Substitutions in a minibinder against molybdenum cofactor guanylyltransferase

The target was the molybdenum cofactor guanylyltransferase of an Actinomycetota bacterium.

Target sequence: MFAVRIAARSTKWTERTDLSTGGFVLAGGKSTRFGGDKALAELGTRHMIDAVIASLRPVVDRISIVGGDPAIAFARHLSHIEDHEKHRGPWAALASVSAHVSDDMLVFVPCDVPLLRSETLIKLREAARLHGVSVARSESMIHWSVSAWTRHRLAEAIDAAASQNSLSLYSAIEPLKPDFVVVDEREMLNVNTPAELAIAASNLAELSDD

Starting binder, 68 residues: HPRFRRLKRDFPRALAAVLATMRERGLSDAEVQATDEEANRLFRRYMRRLLRIAFGPEGDAVFDEVMA

The predicted pose of the binder on its target:
């Protein structure tokens, strides 16, 4: 009974004052290829991940890197979560997180959107707290990889999809009727090439000037 | 359109930093030049997309003004 009371007390505390929030940077899936140049791809990944971490830091209590090279996480004193089924797509990455964490709120961001703002992530977290799951939506599209969840909602969704061999984020999340949070189109620039990195860097400088 | 004018102003410096890094890492002059050309082409397309979203039917006119 002692372990049950401790666990219940931890959950109660989180609900009453502040829910514990985990932030998860999706680094798997090899979304970045800088013209086949491995050294430049590594450099671009480091810059993007640092920008994403900076945006997450005021929103979450801890940050984990999911998939990718564990050295990136360890060099930054962050946790790393292995994606043991990385060939099964990004839904498998979310399932890996669900299996390894006890935070009440979970915030997911891919590593290739370095312009995403803390304010947007706060809105995602709060929408998910109220509605179970939230996803970012820009004028042009829905960004299924930018999401927030209560832990219970994600666990339910993972269980419901357990028989699927490979599932896109769209296919897994759209039927759940998530709450959509509006984001500025500029926040959602994907960076996969050195040319796109230059565009992202110009946006980061512009933001700093303000 | 101050935000978009600042983005247009700052892009050449950001691009120059990326190209300098490529040279420091030993990429060839041809690779650096190809990236320079691609970046300028992509930046124009990116700006046009953003301005069309922000200004709807007037977006192309605003693009011409900002990029002039």
């Amino acid at each position: 009974m002692f372990a049950v009371r401790i666990a219940a007390r931890s959950t109660k505390w989180t609900e009453r004052t502040d829910l514990s929030t985990g932030g998860f940077v999706l680094a798997g899936g090899k979304s970045t290829r800088f013209g086949g140049d491995k050294a430049l791809a590594e450099l671009g990944t480091r810059h993007m991940i640092d920008a994403v971490i900076a945006s997450l830091r005021p929103v979450v209590d801890r940050i984990s890197i999911v998939g990718g090279d564990p050295a990136i996480a360890f060099a930054r004193h962050l946790s790393h979560i292995e994606d043991h089924e990385k060939h099964r797509g990004p839904w498998a990455a979310l399932a890996s997180v669900s299996a390894h964490v006890s935070d009440d709120m979970l915030v997911f961001v891919p590593c290739d959107v370095p312009l995403l703002r803390s304010e947007t992530l706060i809105k995602l977290r709060e929408a998910a707290r109220l509605h179970g799951v939230s996803v970012a939506r820009s004028e042009s599209m829905i960004h299924w990889s930018v999401s927030a969840w209560t832990r219970h909602r994600l666990a339910e969704a993972i269980d419901a999809a357990a028989s699927q061999n490979s599932l896109s984020l769209y296919s897994a999340i759209e039927p759940l009727k998530p709450d959509f949070v509006v984001v500025d189109e500029r926040e959602m620039l994907n960076v996969n090439t050195p040319a796109e990195l230059a565009i992202a860097a110009s946006n980061l400088a512009e933001l700093s000037d303000d | 359109h101050p935000r978009f004018r600042r983005l247009k102003r700052d892009f050449p410096r950001a691009l120059a930093a990326v190209l300098a890094t490529m040279r420091e890492r030993g990429l060839s002059d041809a690779e650096v030049q190809a990236t320079d050309e691609e970046a300028n082409r992509l930046f124009r397309r990116y700006m046009r997309r953003l301005l069309r979203i922000a200004f709807g039917p007037e977006g192309d006119a605003v693009f011409d003004e900002v990029m002039a």

Every structure and outcome here was predicted by computer, and no binding was ever measured.

Trial 1. We begin with R6D+F11L, both in the binder's first helix. R6 had formed salt bridges with the target's E206 and D210, while F11 lay against its A198, I199 and S202. The pair was predicted to be very harmful, and the parent sequence stayed in place. The variant could not be positioned on the target with confidence. Aspartate probably turned attraction into repulsion, and leucine would cover less surface than an aromatic ring, but we cannot divide the blame between them.

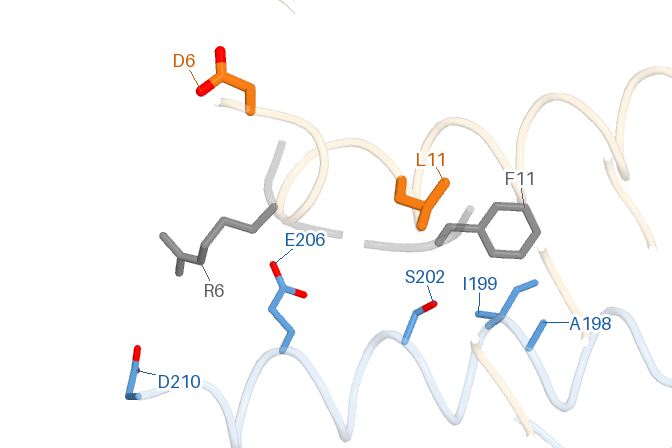
R6D+F11L beside the target's A198, I199, S202, E206 and D210, with old side chains in gray, new ones in orange and target residues in blue. Dashes in these pictures mark polar contacts in a single prediction; some don't hold up in repeat predictions, and the text doesn't count them.

Trial 2. On the binder's second helix, E38L+F43L replaced a glutamate that touched the target's A195 and a phenylalanine that rested on its I199. This variant ranked far lower than the parent sequence and was dropped. No reliable arrangement of the complex emerged. Leucine may have fitted I199 less well than the ring did, or removing a charge at position 38 may have been costly.

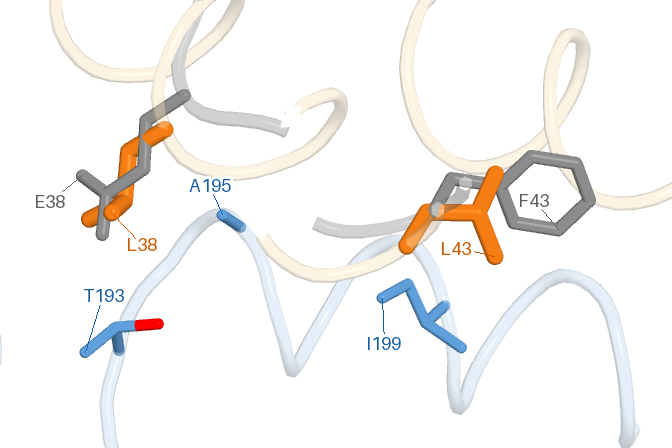
E38L+F43L, laid onto the parent's pose, near the target's T193, A195 and I199.

Trial 3. F43V changed only the binder's ring that lay on the target's I199. It too was predicted to be very harmful and was discarded. Again the binding mode was uncertain, but this time a single substitution was responsible. Valine is hydrophobic, as leucine is, so the likely lesson from both trials was that position 43 needed the reach and broad face of phenylalanine as well as its greasiness.

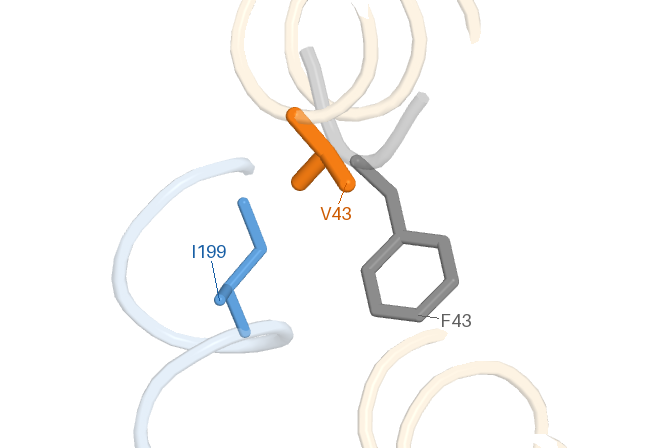
F43V, superimposed on the parent's pose, next to the target's I199.

Trial 4. A39V enlarged a small residue in the binder's second helix, one that sat against the target's A195. The result ranked far below the parent sequence, which we kept. The prediction offered no dependable placement. Two alanines in contact let their helices approach closely, and valine's two extra methyl groups plausibly pushed them apart. Valine also suits a helix less well than alanine does.

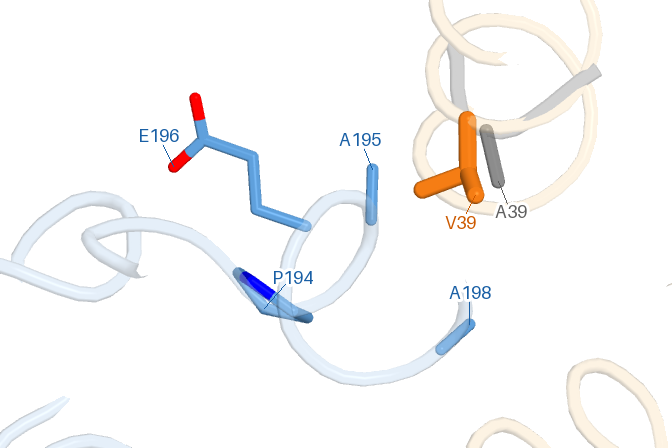
A39V, laid onto the parent's pose, among the target's P194, A195, E196 and A198.

Trial 5. Back on the binder's first helix, F11A removed the ring that covered the target's A198, I199 and S202. The substitution was predicted to be harmful and was not kept. With no convincing pose, there were no new contacts to read. Alanine and serine on the target leave room for a large partner, and a lone methyl group probably left that space unfilled. This showed that F11 mattered in its own right, without telling us what leucine alone would have done.

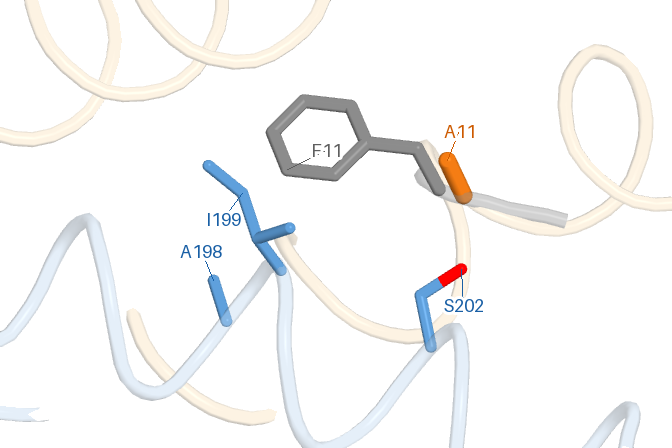
F11A with the target's A198, I199 and S202.

Trial 6. N40Q lengthened a side chain in the binder's second helix by one methylene group, at a position with no consistent contact with the target. It ranked higher, and the variant became the parent sequence. Q40 made no lasting contact either, so the contacts did not explain the gain. Glutamine generally favors a helix more than asparagine does, and it may have steadied the stretch carrying the binder's A39 and F43.

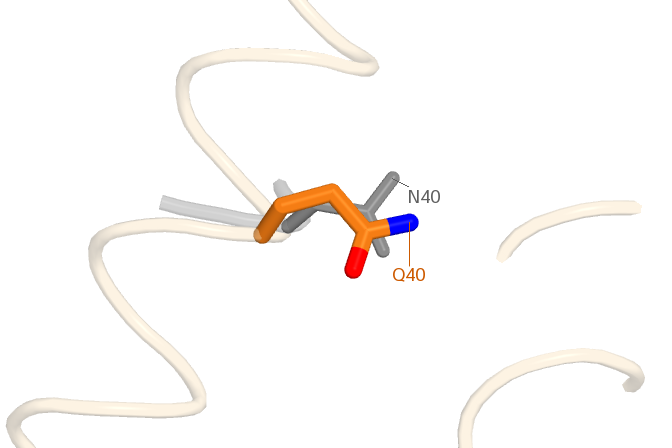
N40Q, with no target residue near enough to be drawn.

Trial 7. T35I+L50F placed larger hydrophobic residues at two well-separated points on the binder's second helix. T35 had touched the target's P194, and L50 had lain against its E185 and R186. Together they were predicted to be very harmful, so neither went forward. The binder no longer had a trustworthy position on the target. Either side chain could have crowded its site, and isoleucine also removed a hydroxyl group, but neither substitution was tried alone.

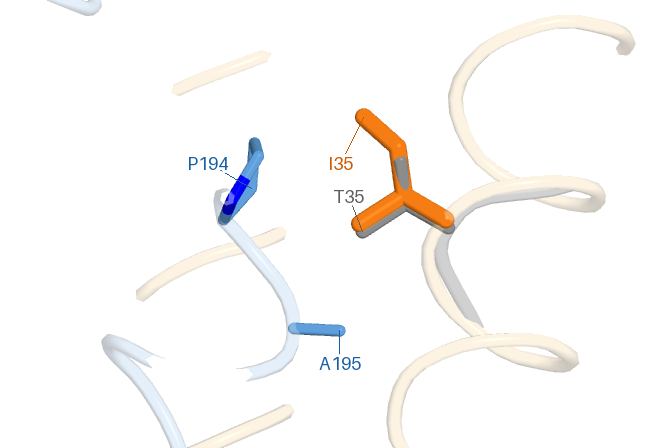
The T35I part of T35I+L50F, laid onto the parent's pose, by the target's P194 and A195.

Trial 8. Y46H altered a binder residue with two jobs on the second helix: the tyrosine packed against the target's L189 and I199 and formed a hydrogen bond with its N203. Histidine ranked lower, and the parent sequence was retained. H46 kept only the contact with I199. Elsewhere, the binder's R3 came to touch the target's E206, while the binder's I53 lost the target's E185. The shorter, more polar ring probably could not span the hydrophobic patch and reach N203 as well.

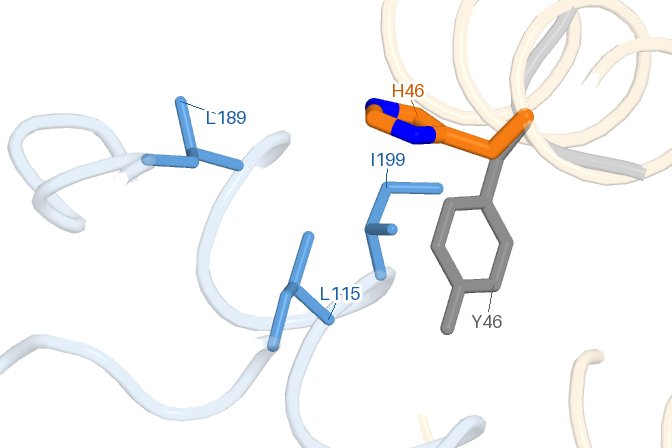
Y46H, with the old binder laid onto the new pose, near the target's L115, L189 and I199.

Trial 9. Next came P2R+D10N in the binder's first helix. P2 had no regular partner on the target, and D10 only grazed its S202 and E206. This pair was predicted to be helpful, and both substitutions entered the parent sequence. R2 remained without a steady contact, but N10 settled against the target's S202 and formed a hydrogen bond to its backbone. An amide can donate a hydrogen bond where a carboxylate cannot, and it removes a negative charge near the target's acidic E206 and D209. That made D10N an appealing explanation, although P2R could have contributed through its charge or its effect on the start of the helix.

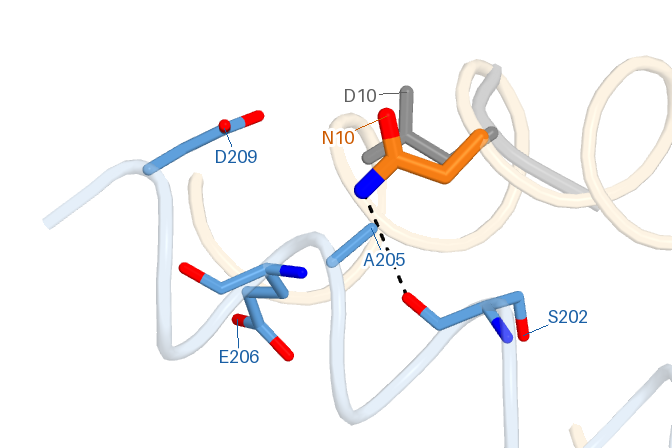
The D10N part of P2R+D10N, facing the target's S202, A205, E206 and D209.

Trial 10. Y46S+R49Y changed two residues a turn apart on the binder's second helix. Y46 still bridged the target's L189, I199 and N203. R49 lay against the target's E185, made a salt bridge with it and formed a hydrogen bond with its S140. The variant fell far down the ranking and was set aside. Its placement was too uncertain to describe. Serine retains a hydroxyl but not the ring that carried it outward, and tyrosine cannot supply arginine's charge, so either loss could have mattered.

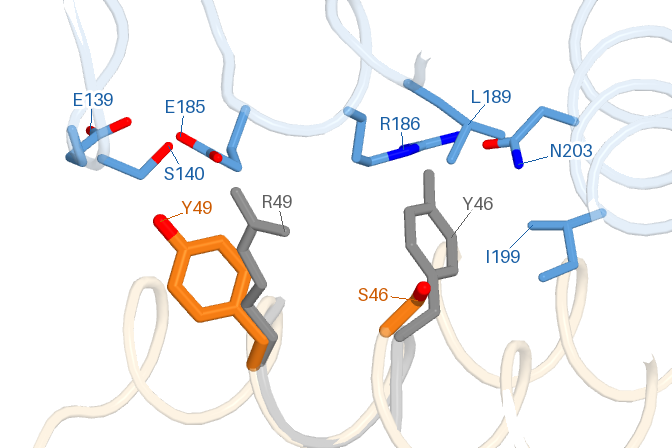
Y46S+R49Y, laid onto the parent's pose, with the target's E139, S140, E185, R186, L189, I199 and N203.

Trial 11. Y46F+L50I removed the hydroxyl from the binder's Y46, the hydrogen-bond partner of the target's N203, and moved the branch point of its L50, which touched the target's E185 and R186. These modest changes were predicted to be very harmful, and the parent sequence stood. F46 touched the target's R186, I199 and N203, but had lost both the hydrogen bond and the contact with L189. I50 reached R186 alone. The hydroxyl may have held the ring in position, and leucine's shape may have fitted better, though the pairing left their shares unknown.

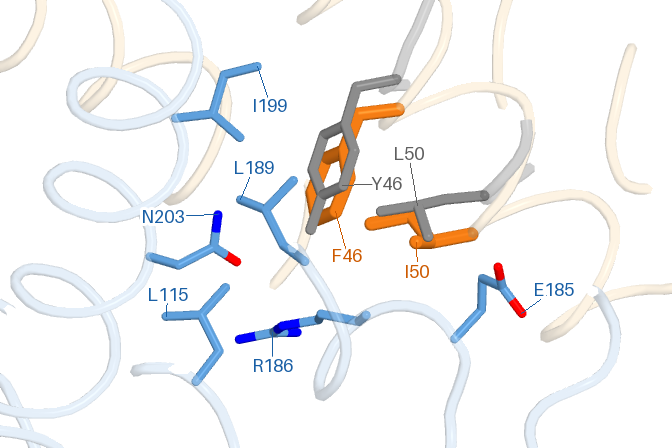
Y46F+L50I beside the target's L115, E185, R186, L189, I199 and N203.

Trial 12. L27I+Y46L combined a change in the loop between the binder's helices, where L27 touched the target's L40, with another replacement of the tyrosine that contacted the target's L189, I199 and N203. It ranked much lower and was not carried forward. No well-defined complex was predicted. Leucine at position 46 offered neither a ring nor a hydroxyl, which fitted the earlier results there, but isoleucine in the loop could also have played a part.

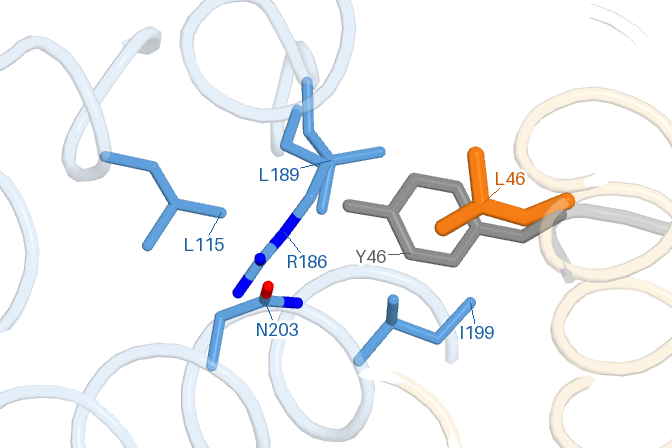
The Y46L part of L27I+Y46L, laid onto the parent's pose, near the target's L115, R186, L189, I199 and N203.

Trial 13. V18W put the largest side chain into the binder's first helix, where valine nestled against the target's P194, L197 and A198. The predicted effect was very harmful, and valine stayed. The variant found no confident fit on the target. Valine already met three residues of one target helix, so the bulky indole most likely had too little room.

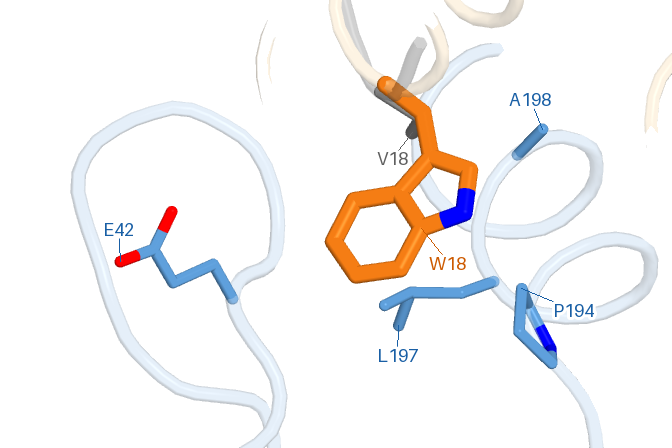
V18W among the target's E42, P194, L197 and A198.

Trial 14. With L7Y, a tyrosine replaced the leucine in the binder's first helix that lay on the target's N203. This ranked below the parent sequence and was dropped. Yet Y7 kept the contact with N203, added packing and a hydrogen bond with the target's R186, and the binder's M22 gained a contact with the target's P194. The contacts therefore did not account for the outcome. Accommodating the ring may have carried a cost that outweighed the new interactions.

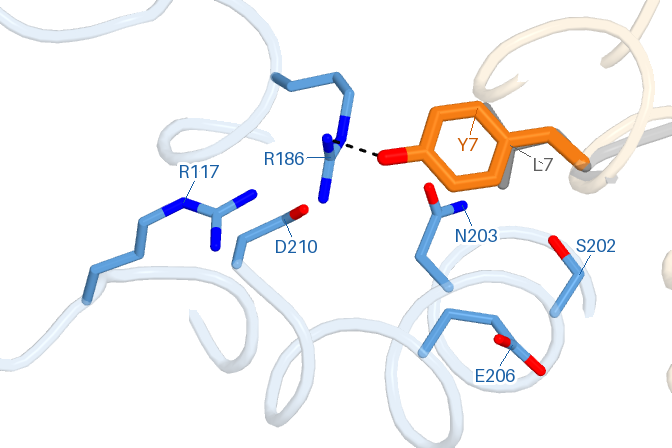
L7Y with the target's R117, R186, S202, N203, E206 and D210.

Trial 15. L27A trimmed the leucine in the binder's loop that touched the target's L40. The substitution was predicted to be very helpful, and it was kept. A27 had no steady contact with the target, and its neighbors rearranged. The binder's T21 left the target's L43, its M22 moved from the target's L40 to P194, and its R25 formed a salt bridge with the target's E42. A smaller loop residue may have let this end of the binder settle more favorably. The M22 contact with P194 was unlikely to be the whole reason, since it had also appeared with L7Y.

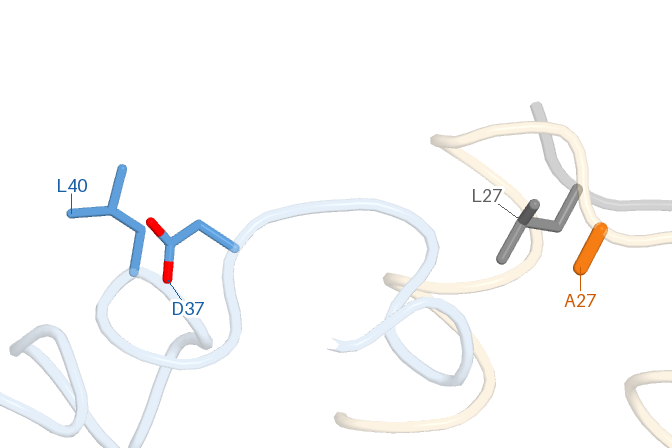
L27A near the target's D37 and L40.

The best design overall carried P2R+D10N+L27A+N40Q. It ranked far higher than the starting binder, and its interface was predicted with confidence.

Final sequence: HRRFRRLKRNFPRALAAVLATMRERGASDAEVQATDEEAQRLFRRYMRRLLRIAFGPEGDAVFDEVMA

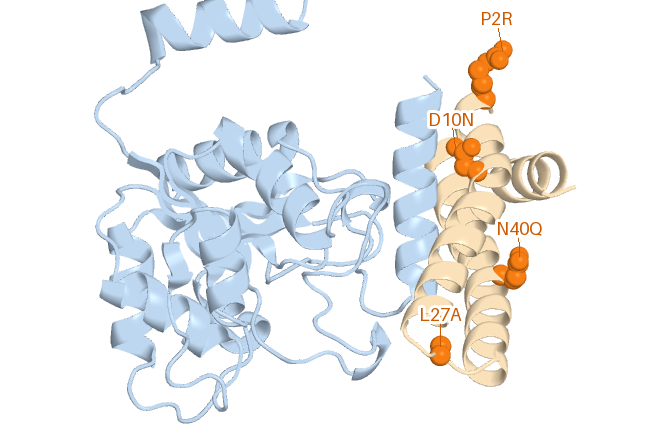
The whole final complex, with the target in pale blue, the binder in pale orange and the side chains that differ from the start as orange spheres.

So what did this target want? The predictions favored two binder helices with closely fitted side chains along the target's stretch from P194 to N203. Aromatic rings at binder positions 11 and 43 covered the target's A198 and I199, respectively. Tyrosine at 46 packed on the target's L189 and I199 while hydrogen bonding to N203, and every variant that replaced it ranked lower. Compact residues were preferred at the apparently tight spots, with the binder's V18 against the target's P194, L197 and A198, and the binder's A39 against the target's A195. Leucine did better than tyrosine at position 7.

Around this core, the favored design met acidic target residues with arginines: R6 with D210, R13 with D209, R25 with E42 and R49 with E185. It also had a neutral asparagine at 10 and kept T35 and L50, though those positions were changed only in pairs. Away from direct contact, the predictions favored alanine at loop position 27 and glutamine at helix position 40. They argued against shrinking the aromatic anchors, adding bulk at 18 or 39, and probably against placing negative charge opposite the target's E206, D209 and D210.